Engineer: A tryptophan with an arginine beside it marks this site on the target, a bacterial DUF4019 domain-containing protein. The binder is an antibody Fv.

Target: MTPAESRSYALDMFQQNPELYSEAHRRAILDGKVELGMAPFAARLAGGAFQYRVVADPAVWPEHSDPLKVMWRQSVQPDASEITMVFRNATQFGGAVPVTFRVDFERGAAWRIAVLNQ

Starting binder: VH: QVQLVQSGAEVKKPGASVKVSCKASGYTFTDYVMHWVRQAPGQGLEWMGRILPNSGKAKYAPRLQDRVTMTRDTSTSTVYMELSSLRSEDTAVYYCARGSDDDSNEIAVWGQGTTVTVSS VL: DVVMTQSPLSLPVTLGQPASISCKSSQSLDDDFNGYFFNWFQQRPGQSPRRLIYKISERDSGVPDRFSGSGSGTDFTLKISRVEAEDVGVYYCMQSLKSPDTFGQGTRLEIK

This is the structural model for those sequences.
């Protein structure tokens, strides 16, 4: 999803679920930026996500659960699922060249944003 | 300039609790994870946990998770680490540490350390 | 937990000579997404630790170019091309790929 497509989709999501996105996180998402503390689905709205790994909490999810459902649930009822999402965009760090980075999530919150080797 | 200034040395008896503070300045407090690491005399470094200053969510090392609590006060840009049920082996220098500007949120910038002595 | 094992634990070095410190992890630190979550820290006598190297081989700001890091998988190395008096201290490796973060036990570098 391009940054422009992500912005349009994000505005739809804010309208559909206004209680799930703080004003600060909405601003960051519209600027194409992931911030610490964001839930996985909120971070995805910033745009440029192209890979993820979801290790679903087996106490909550059966094997082969849909990763998008696991990520969505973290917005409303976080669990012990471990999620990594990989992004490529030019908006996160404000440069002219896209940067590839990963975001790690635990208990429904982004806790690490790390630039990856390109 | 990034600074992490920790509270002063503490002497405690076994069974007590200690709460160490770490005041951050020179950067946007909520943009970085804060870690706590301790070092017993003559020993290596032990990671205790981390806290997200924006939300207050924390993750603790499994070995300590039943005794450690991390909190923060965003209005004073301060994080706290509280360790309860102190034992003599908890005698250590306690450090707060912040991620660097390379956006990794890895341990990079360290406070000056707080000596906690637990003796009967 | 990932156990980080440093060798040697004590490293006496003649001033101006090279030094090499090994760190071995109990599990591979290779990342499926090619992230590098391995660091070296220096702790001079009486001081807080200071980050020297991040992402296996990247020198932190202000670190002299006589320090270099390398490695992959389970085997990592810190090298000092020419040891100076200010290099005295304890050196720690650390991994942050697999929770919890873990440090090596430290290598004490001394001038003999």
């Amino acid at each position: 999803m391009t940054p422009a497509e992500s912005r349009s989709y994000a505005l739809d999501m804010f309208q559909q679920n206004p209680e799930l996105y703080s004003e600060a996180h909405r601003r960051a998402i519209l600027d194409g930026k992931v911030e610490l503390g964001m839930a996985p689905f909120a971070a995805r709205l910033a745009g440029g996500a192209f890979q993820y790994r979801v290790v679903a909490d087996p106490a909550v999810w059966p094997e082969h659960s849909d990763p998008l459902k696991v990520m969505w649930r973290q917005s409303v009822q976080p669990d012990a699922s471990e999620i990594t999402m990989v992004f490529r965009n030019a908006t996160q760090f404000g440069g002219a060249v896209p940067v590839t980075f990963r975001v790690d999530f635990e208990r429904g919150a982004a806790w690490r944003i790390a630039v990856l080797n390109q | 300039q990034v600074q992490l200034v920790q509270s002063g040395a503490e002497v405690k008896k076994p069974g007590a609790s200690v709460k160490v503070s770490c005041k951050a300045s020179g950067y946007t407090f909520t943009d970085y994870v804060m870690h706590w690491v301790r070092q017993a005399p003559g020993q290596g470094l032990e990671w205790m946990g981390r806290i997200l200053p924006n939300s207050g969510k924390a993750k603790y090392a499994p070995r300590l998770q039943d005794r450690v609590t991390m909190t923060r006060d965003t209005s004073t840009s301060t994080v706290y680490m509280e360790l309860s049920s102190l034992r003599s082996e908890d005698t250590a220098v306690y450090y707060c540490a912040r991620g660097s500007d390379d956006d990794s949120n890895e341990i990079a910038v360290w406070g000056q350390g707080t000596t906690v002595t637990v003796s009967s | 937990d990932v156990v980080m094992t440093q060798s040697p634990l004590s490293l006496p070095v003649t001033l101006g000579q090279p030094a090499s410190i090994s760190c071995k992890s109990s599990q591979s630190l290779d990342d499926d997404f090619n992230g590098y979550f391995f660091n070296w820290f220096q702790q001079r006598p009486g001081q807080s630790p200071r980050r020297l190297i991040y992402k296996i081989s990247e020198r932190d700001s202000g670190v002299p170019d006589r320090f270099s890091g390398s490695g992959s998988g389970t085997d990592f190395t810190l090298k000092i091309s020419r040891v100076e008096a200010e290099d005295v201290g304890v050196y720690y490796c650390m991994q942050s790929l697999k929770s919890p973060d873990t440090f090596g036990q430290g290598t004490r570098l001394e001038i003999k």

What holds them together?

Analyst: The complexes are models and the binding outcomes are predicted from them, so nothing here is measured. HC and LC mark the binder's heavy and light chains, each numbered sequentially; unprefixed residues are the target's. HC R50 and HC L52 lie against that tryptophan, W111, while HC R50 and HC K59 pair with E106. LC F33 and LC F37 rest on strands rich in arginine.

Engineer: Would a mutant with HC V33F, HC R50W, HC K59N and LC Y36Q outcompete the starting sequence?

Analyst: No, it is predicted to lose. HC F33 gains packing against L36 and W111, and LC Q36 hydrogen-bonds to N117. But HC W50 keeps only the W111 contact, and HC N59 trades a salt bridge to E106 for a hydrogen bond. Removing positive charge beside E106 may be the cost, though no substitution is isolated. The starting design remains the parent sequence.

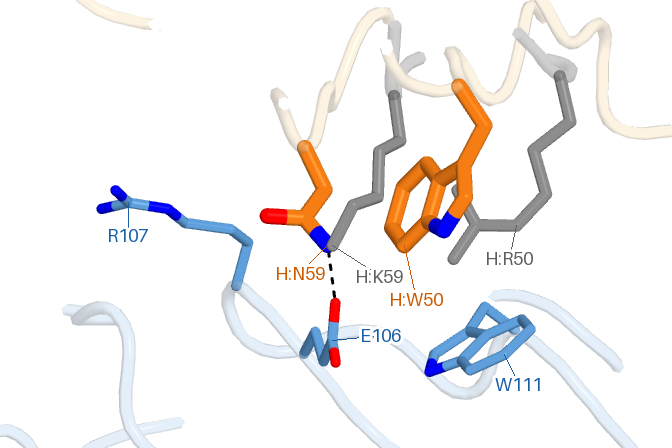
HC K59N and HC R50W, with old side chains gray and new ones orange, near target E106, R107 and W111 in blue. In every panel, a dashed line is a polar contact in that particular model; the text goes by what most predictions agree on, which may be fewer bonds.

Engineer: Are HC L52N, HC K57Y, HC D103V and LC D31Y together likely to strengthen binding?

Analyst: No, predicted binding is far weaker, with no reliable pose. In the parent sequence, HC L52 touches L36 and W111, HC K57 bonds to the R107 backbone, HC D103 touches F93, and LC D31 pairs with R102. Disturbing any of these could contribute.

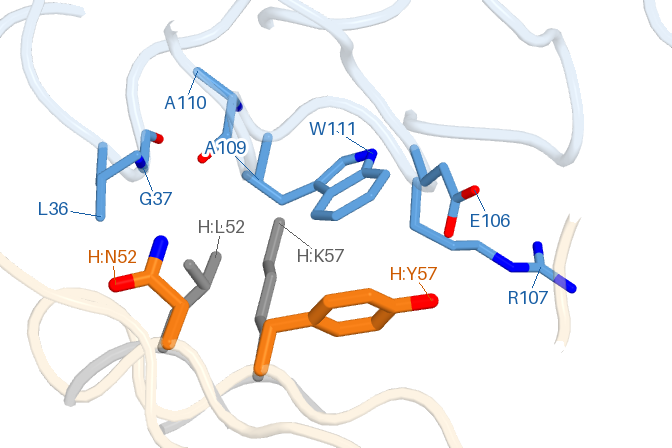
HC L52N and HC K57Y, laid onto the parent's pose, with target L36, G37, E106, R107, A109, A110 and W111.

Engineer: Could you say whether LC N34T is favourable for binding?

Analyst: It is predicted to be unfavourable. This CDR-L1 position loses its backbone hydrogen bond to N117, and threonine only grazes L116 and N117. Its branched side chain may restrict the loop. New bonds elsewhere, including from CDR-H3 to I113 and W111, apparently do not compensate.

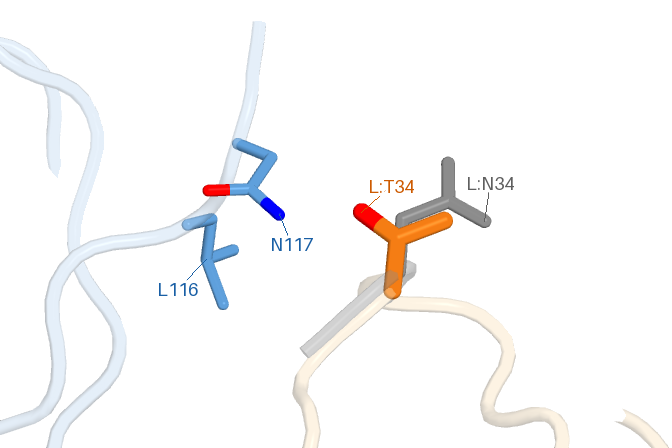
LC N34T beside target L116 and N117.

Engineer: Tighter or looser binding after LC S96W?

Analyst: Much looser, as modelled. The contacts do not explain it: this CDR-L3 position keeps its backbone hydrogen bond to R112, and LC L97 adds another. Tryptophan may simply be too bulky here.

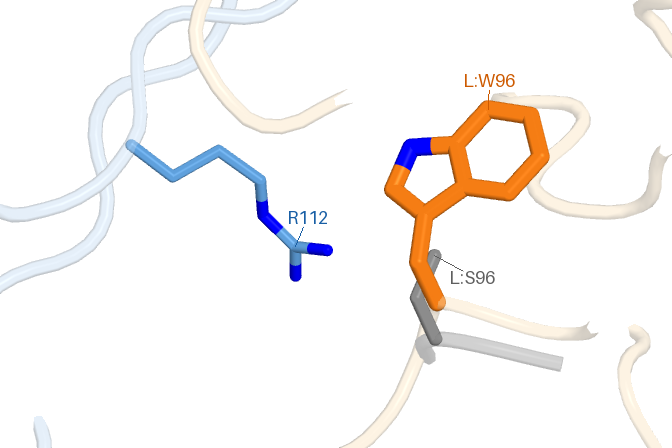
LC S96W beside target R112.

Engineer: Would the LC F33D mutant bind better or worse than the parent sequence?

Analyst: Far worse in the prediction, and its placement is uncertain. The phenylalanine covers Q51, R53, T84 and V86. A short, charged aspartate probably cannot replace that nonpolar surface, even with an arginine nearby.

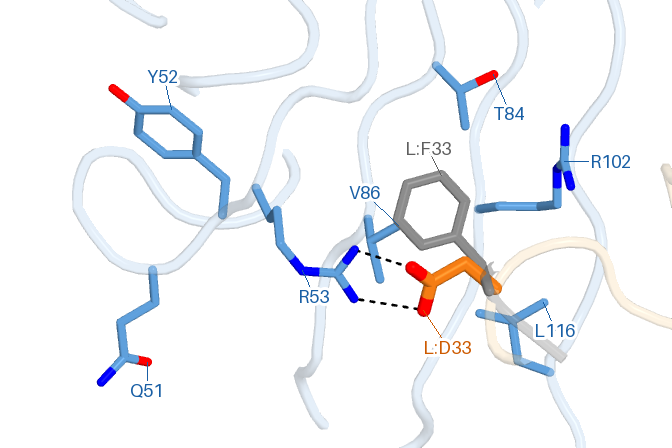
LC F33D with target Q51, Y52, R53, T84, V86, R102 and L116.

Engineer: Would LC N34G outcompete the parent sequence?

Analyst: Yes, it is expected to, and this mutant becomes the parent sequence. The position's backbone hydrogen bond moves from N117 to R102. Elsewhere, HC D103 and HC N105 bond to the backbones of I113 and W111, and LC S96 gains a bond to R112, although HC K59 loses its salt bridge to E106. Glycine permits backbone angles that other residues resist, which may let the loop settle.

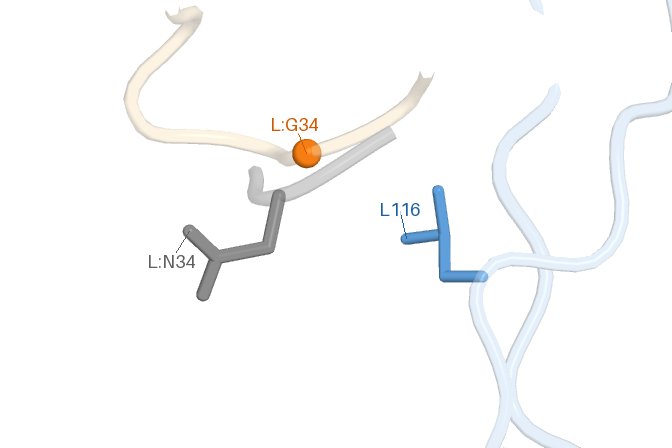
LC N34G beside target L116.

Engineer: Is HC N54D likely to strengthen binding?

Analyst: No, the prediction is neutral, so it is not kept. The CDR-H2 asparagine hydrogen-bonds to the L36 backbone, whereas aspartate, lacking the amide donor, only brushes H25. The salt bridge from HC K59 to E106 returns, perhaps offsetting the loss.

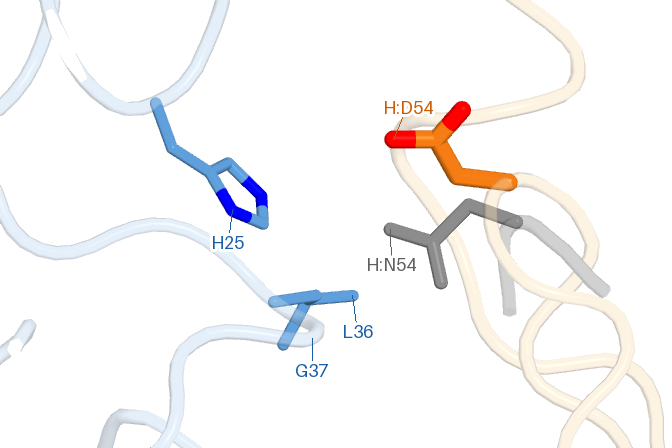
HC N54D with target H25, L36 and G37.

Engineer: Is LC F33Q a favourable change?

Analyst: No, it is computed to be strongly unfavourable. The ring spans Q51, Y52, R53, T84 and V86, while glutamine reaches only V86 and R102. Glutamine is uncharged, so the aspartate result probably reflects lost hydrophobic packing and not charge alone.

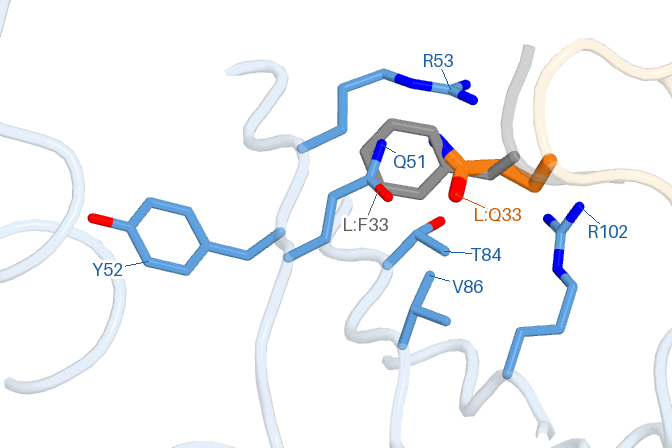
LC F33Q with target Q51, Y52, R53, T84, V86 and R102.

Engineer: Tighter or looser after LC G34S?

Analyst: Predicted binding is much looser. The backbone bond to R102 disappears, serine hardly reaches L116 and N117, and LC S96 loses its added bond to R112. Even a small side chain seems to disturb the arrangement glycine allows.

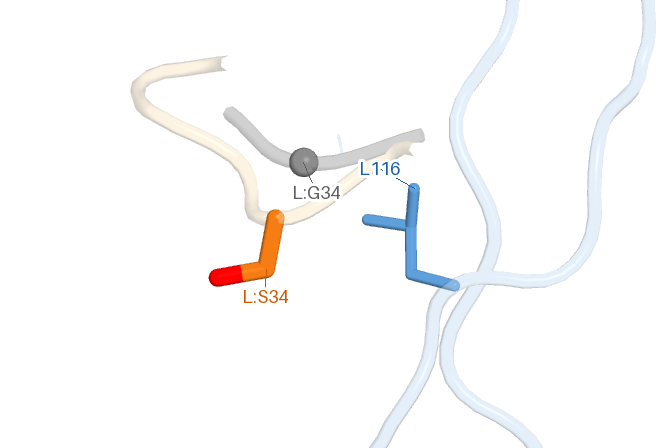
LC G34S beside target L116.

Engineer: Would a mutant with HC L52I, LC F33N, LC F37D and LC L97Y bind better or worse?

Analyst: Far worse by prediction, with no dependable complex to inspect. In the parent sequence, HC L52 touches L36, and LC L97 skims R102 and R112. LC F33 covers its strand patch, and LC F37 lies across R102, R112 and A114. Replacing both rings with small polar groups is a plausible cause, but the effects cannot be separated.

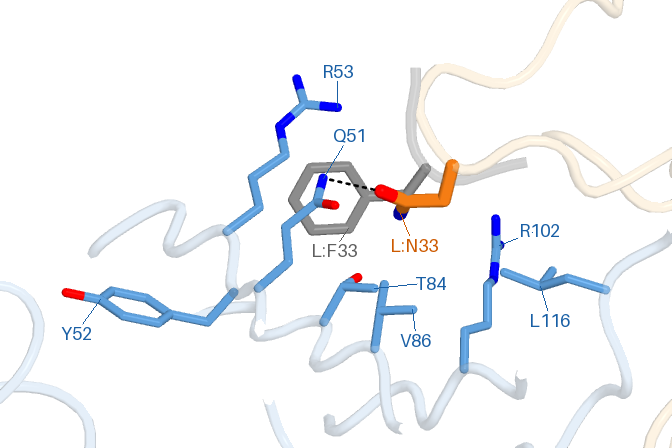
LC F33N with target Q51, Y52, R53, T84, V86, R102 and L116.

Engineer: Would HC N54V outcompete the parent sequence?

Analyst: Yes, the models suggest it would, so it joins LC N34G in the parent sequence. Valine gives up the hydrogen bond to the L36 backbone and packs against that leucine instead. Nonpolar contact may be worth more here than a polar bond that competes with water, which also fits aspartate bringing no gain.

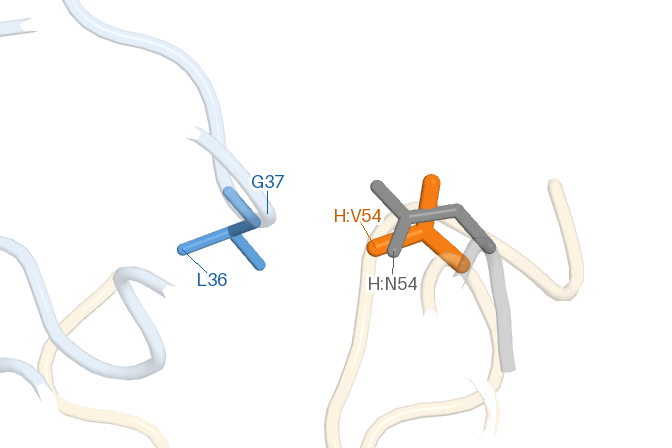
HC N54V beside target L36 and G37.

Engineer: Is LC Y36N likely to strengthen binding?

Analyst: No, it is predicted to be neutral, and the tyrosine stays. Neither side chain makes a lasting contact with the target in this background, so there is probably little to gain or lose.

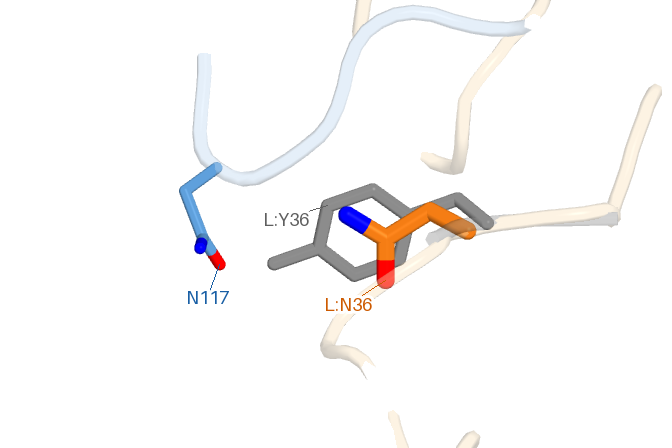
LC Y36N near target N117.

Engineer: Could you say whether HC K57Q, HC D102Y, LC F33L and LC Y36D are favourable together?

Analyst: Yes, they are predicted to be favourable, and all four enter the parent sequence. HC D102 scarcely reaches I113, whereas HC Y102 packs against V115 and hydrogen-bonds to its backbone, partly through its own main chain. LC D36 bonds to N117, where tyrosine has no steady contact. HC Q57 preserves the R107 contacts, and LC L33 still covers Q51, R53, T84 and V86, suggesting that hydrophobicity matters more there than aromaticity. Elsewhere, HC K59 pairs with E106 instead of E82, and some W111 packing is lost. No single substitution can take the credit.

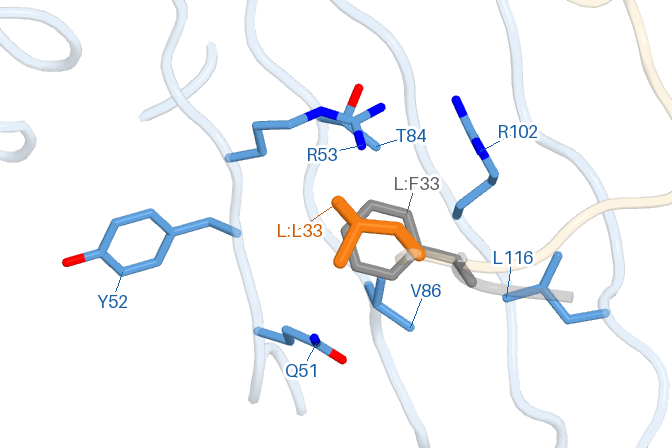
LC F33L with target Q51, Y52, R53, T84, V86, R102 and L116.

Engineer: Tighter or looser after LC G34M?

Analyst: Looser, as computed. Methionine reaches Q118 but forfeits the backbone bond to R102. Asparagine, threonine and serine also trail glycine here, which points to backbone freedom more than to any trend in size.

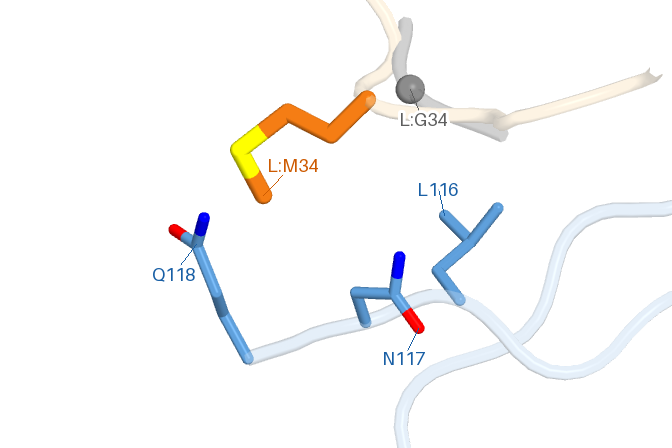
LC G34M with target L116, N117 and Q118.

Engineer: Which design comes out best overall?

Analyst: The one carrying HC N54V, HC K57Q, HC D102Y, LC F33L, LC N34G and LC Y36D. It is predicted to bind far better than the starting design, and its interface is modelled with confidence.

Final sequence: VH: QVQLVQSGAEVKKPGASVKVSCKASGYTFTDYVMHWVRQAPGQGLEWMGRILPVSGQAKYAPRLQDRVTMTRDTSTSTVYMELSSLRSEDTAVYYCARGSDYDSNEIAVWGQGTTVTVSS VL: DVVMTQSPLSLPVTLGQPASISCKSSQSLDDDLGGDFFNWFQQRPGQSPRRLIYKISERDSGVPDRFSGSGSGTDFTLKISRVEAEDVGVYYCMQSLKSPDTFGQGTRLEIK

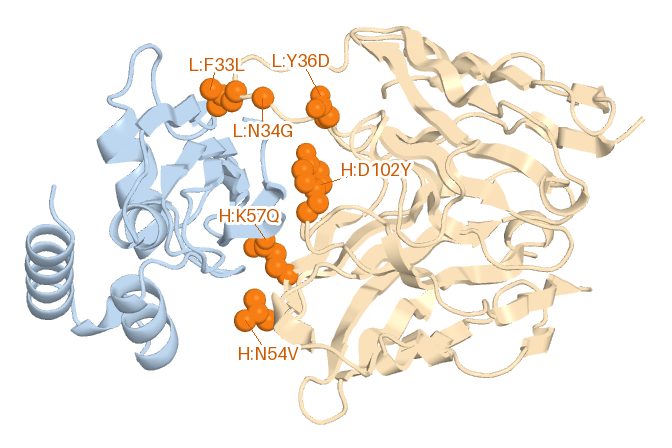
The whole final complex, with the target pale blue, the binder pale orange and side chains that differ from the start as orange spheres.

Engineer: What does this target want from a binder?

Analyst: The predictions favour a sizeable hydrophobic side chain, phenylalanine or leucine, at LC 33 over Q51, R53, T84 and V86. They also favour glycine at LC 34, bonding to R102, and valine at HC 54 against L36. Single substitutions support the importance of each of these positions.

Other preferences rest on contacts and grouped substitutions, so they are less certain. HC Y102 and HC S104 make backbone bonds along the strand at V115 and I113. HC R50 and HC K59 offer positive charge to E106, with HC R50 also lying against W111. Acidic LC D31 meets R53 and R102, and HC D103 meets R112. LC F37 lays a ring across R102, R112 and A114, and LC D36 hydrogen-bonds to N117.

The predictions disfavour polar residues at LC 33, replacing glycine at LC 34, and tryptophan in place of the small serine at LC 96. More tentatively, they argue against removing the positive charges around E106.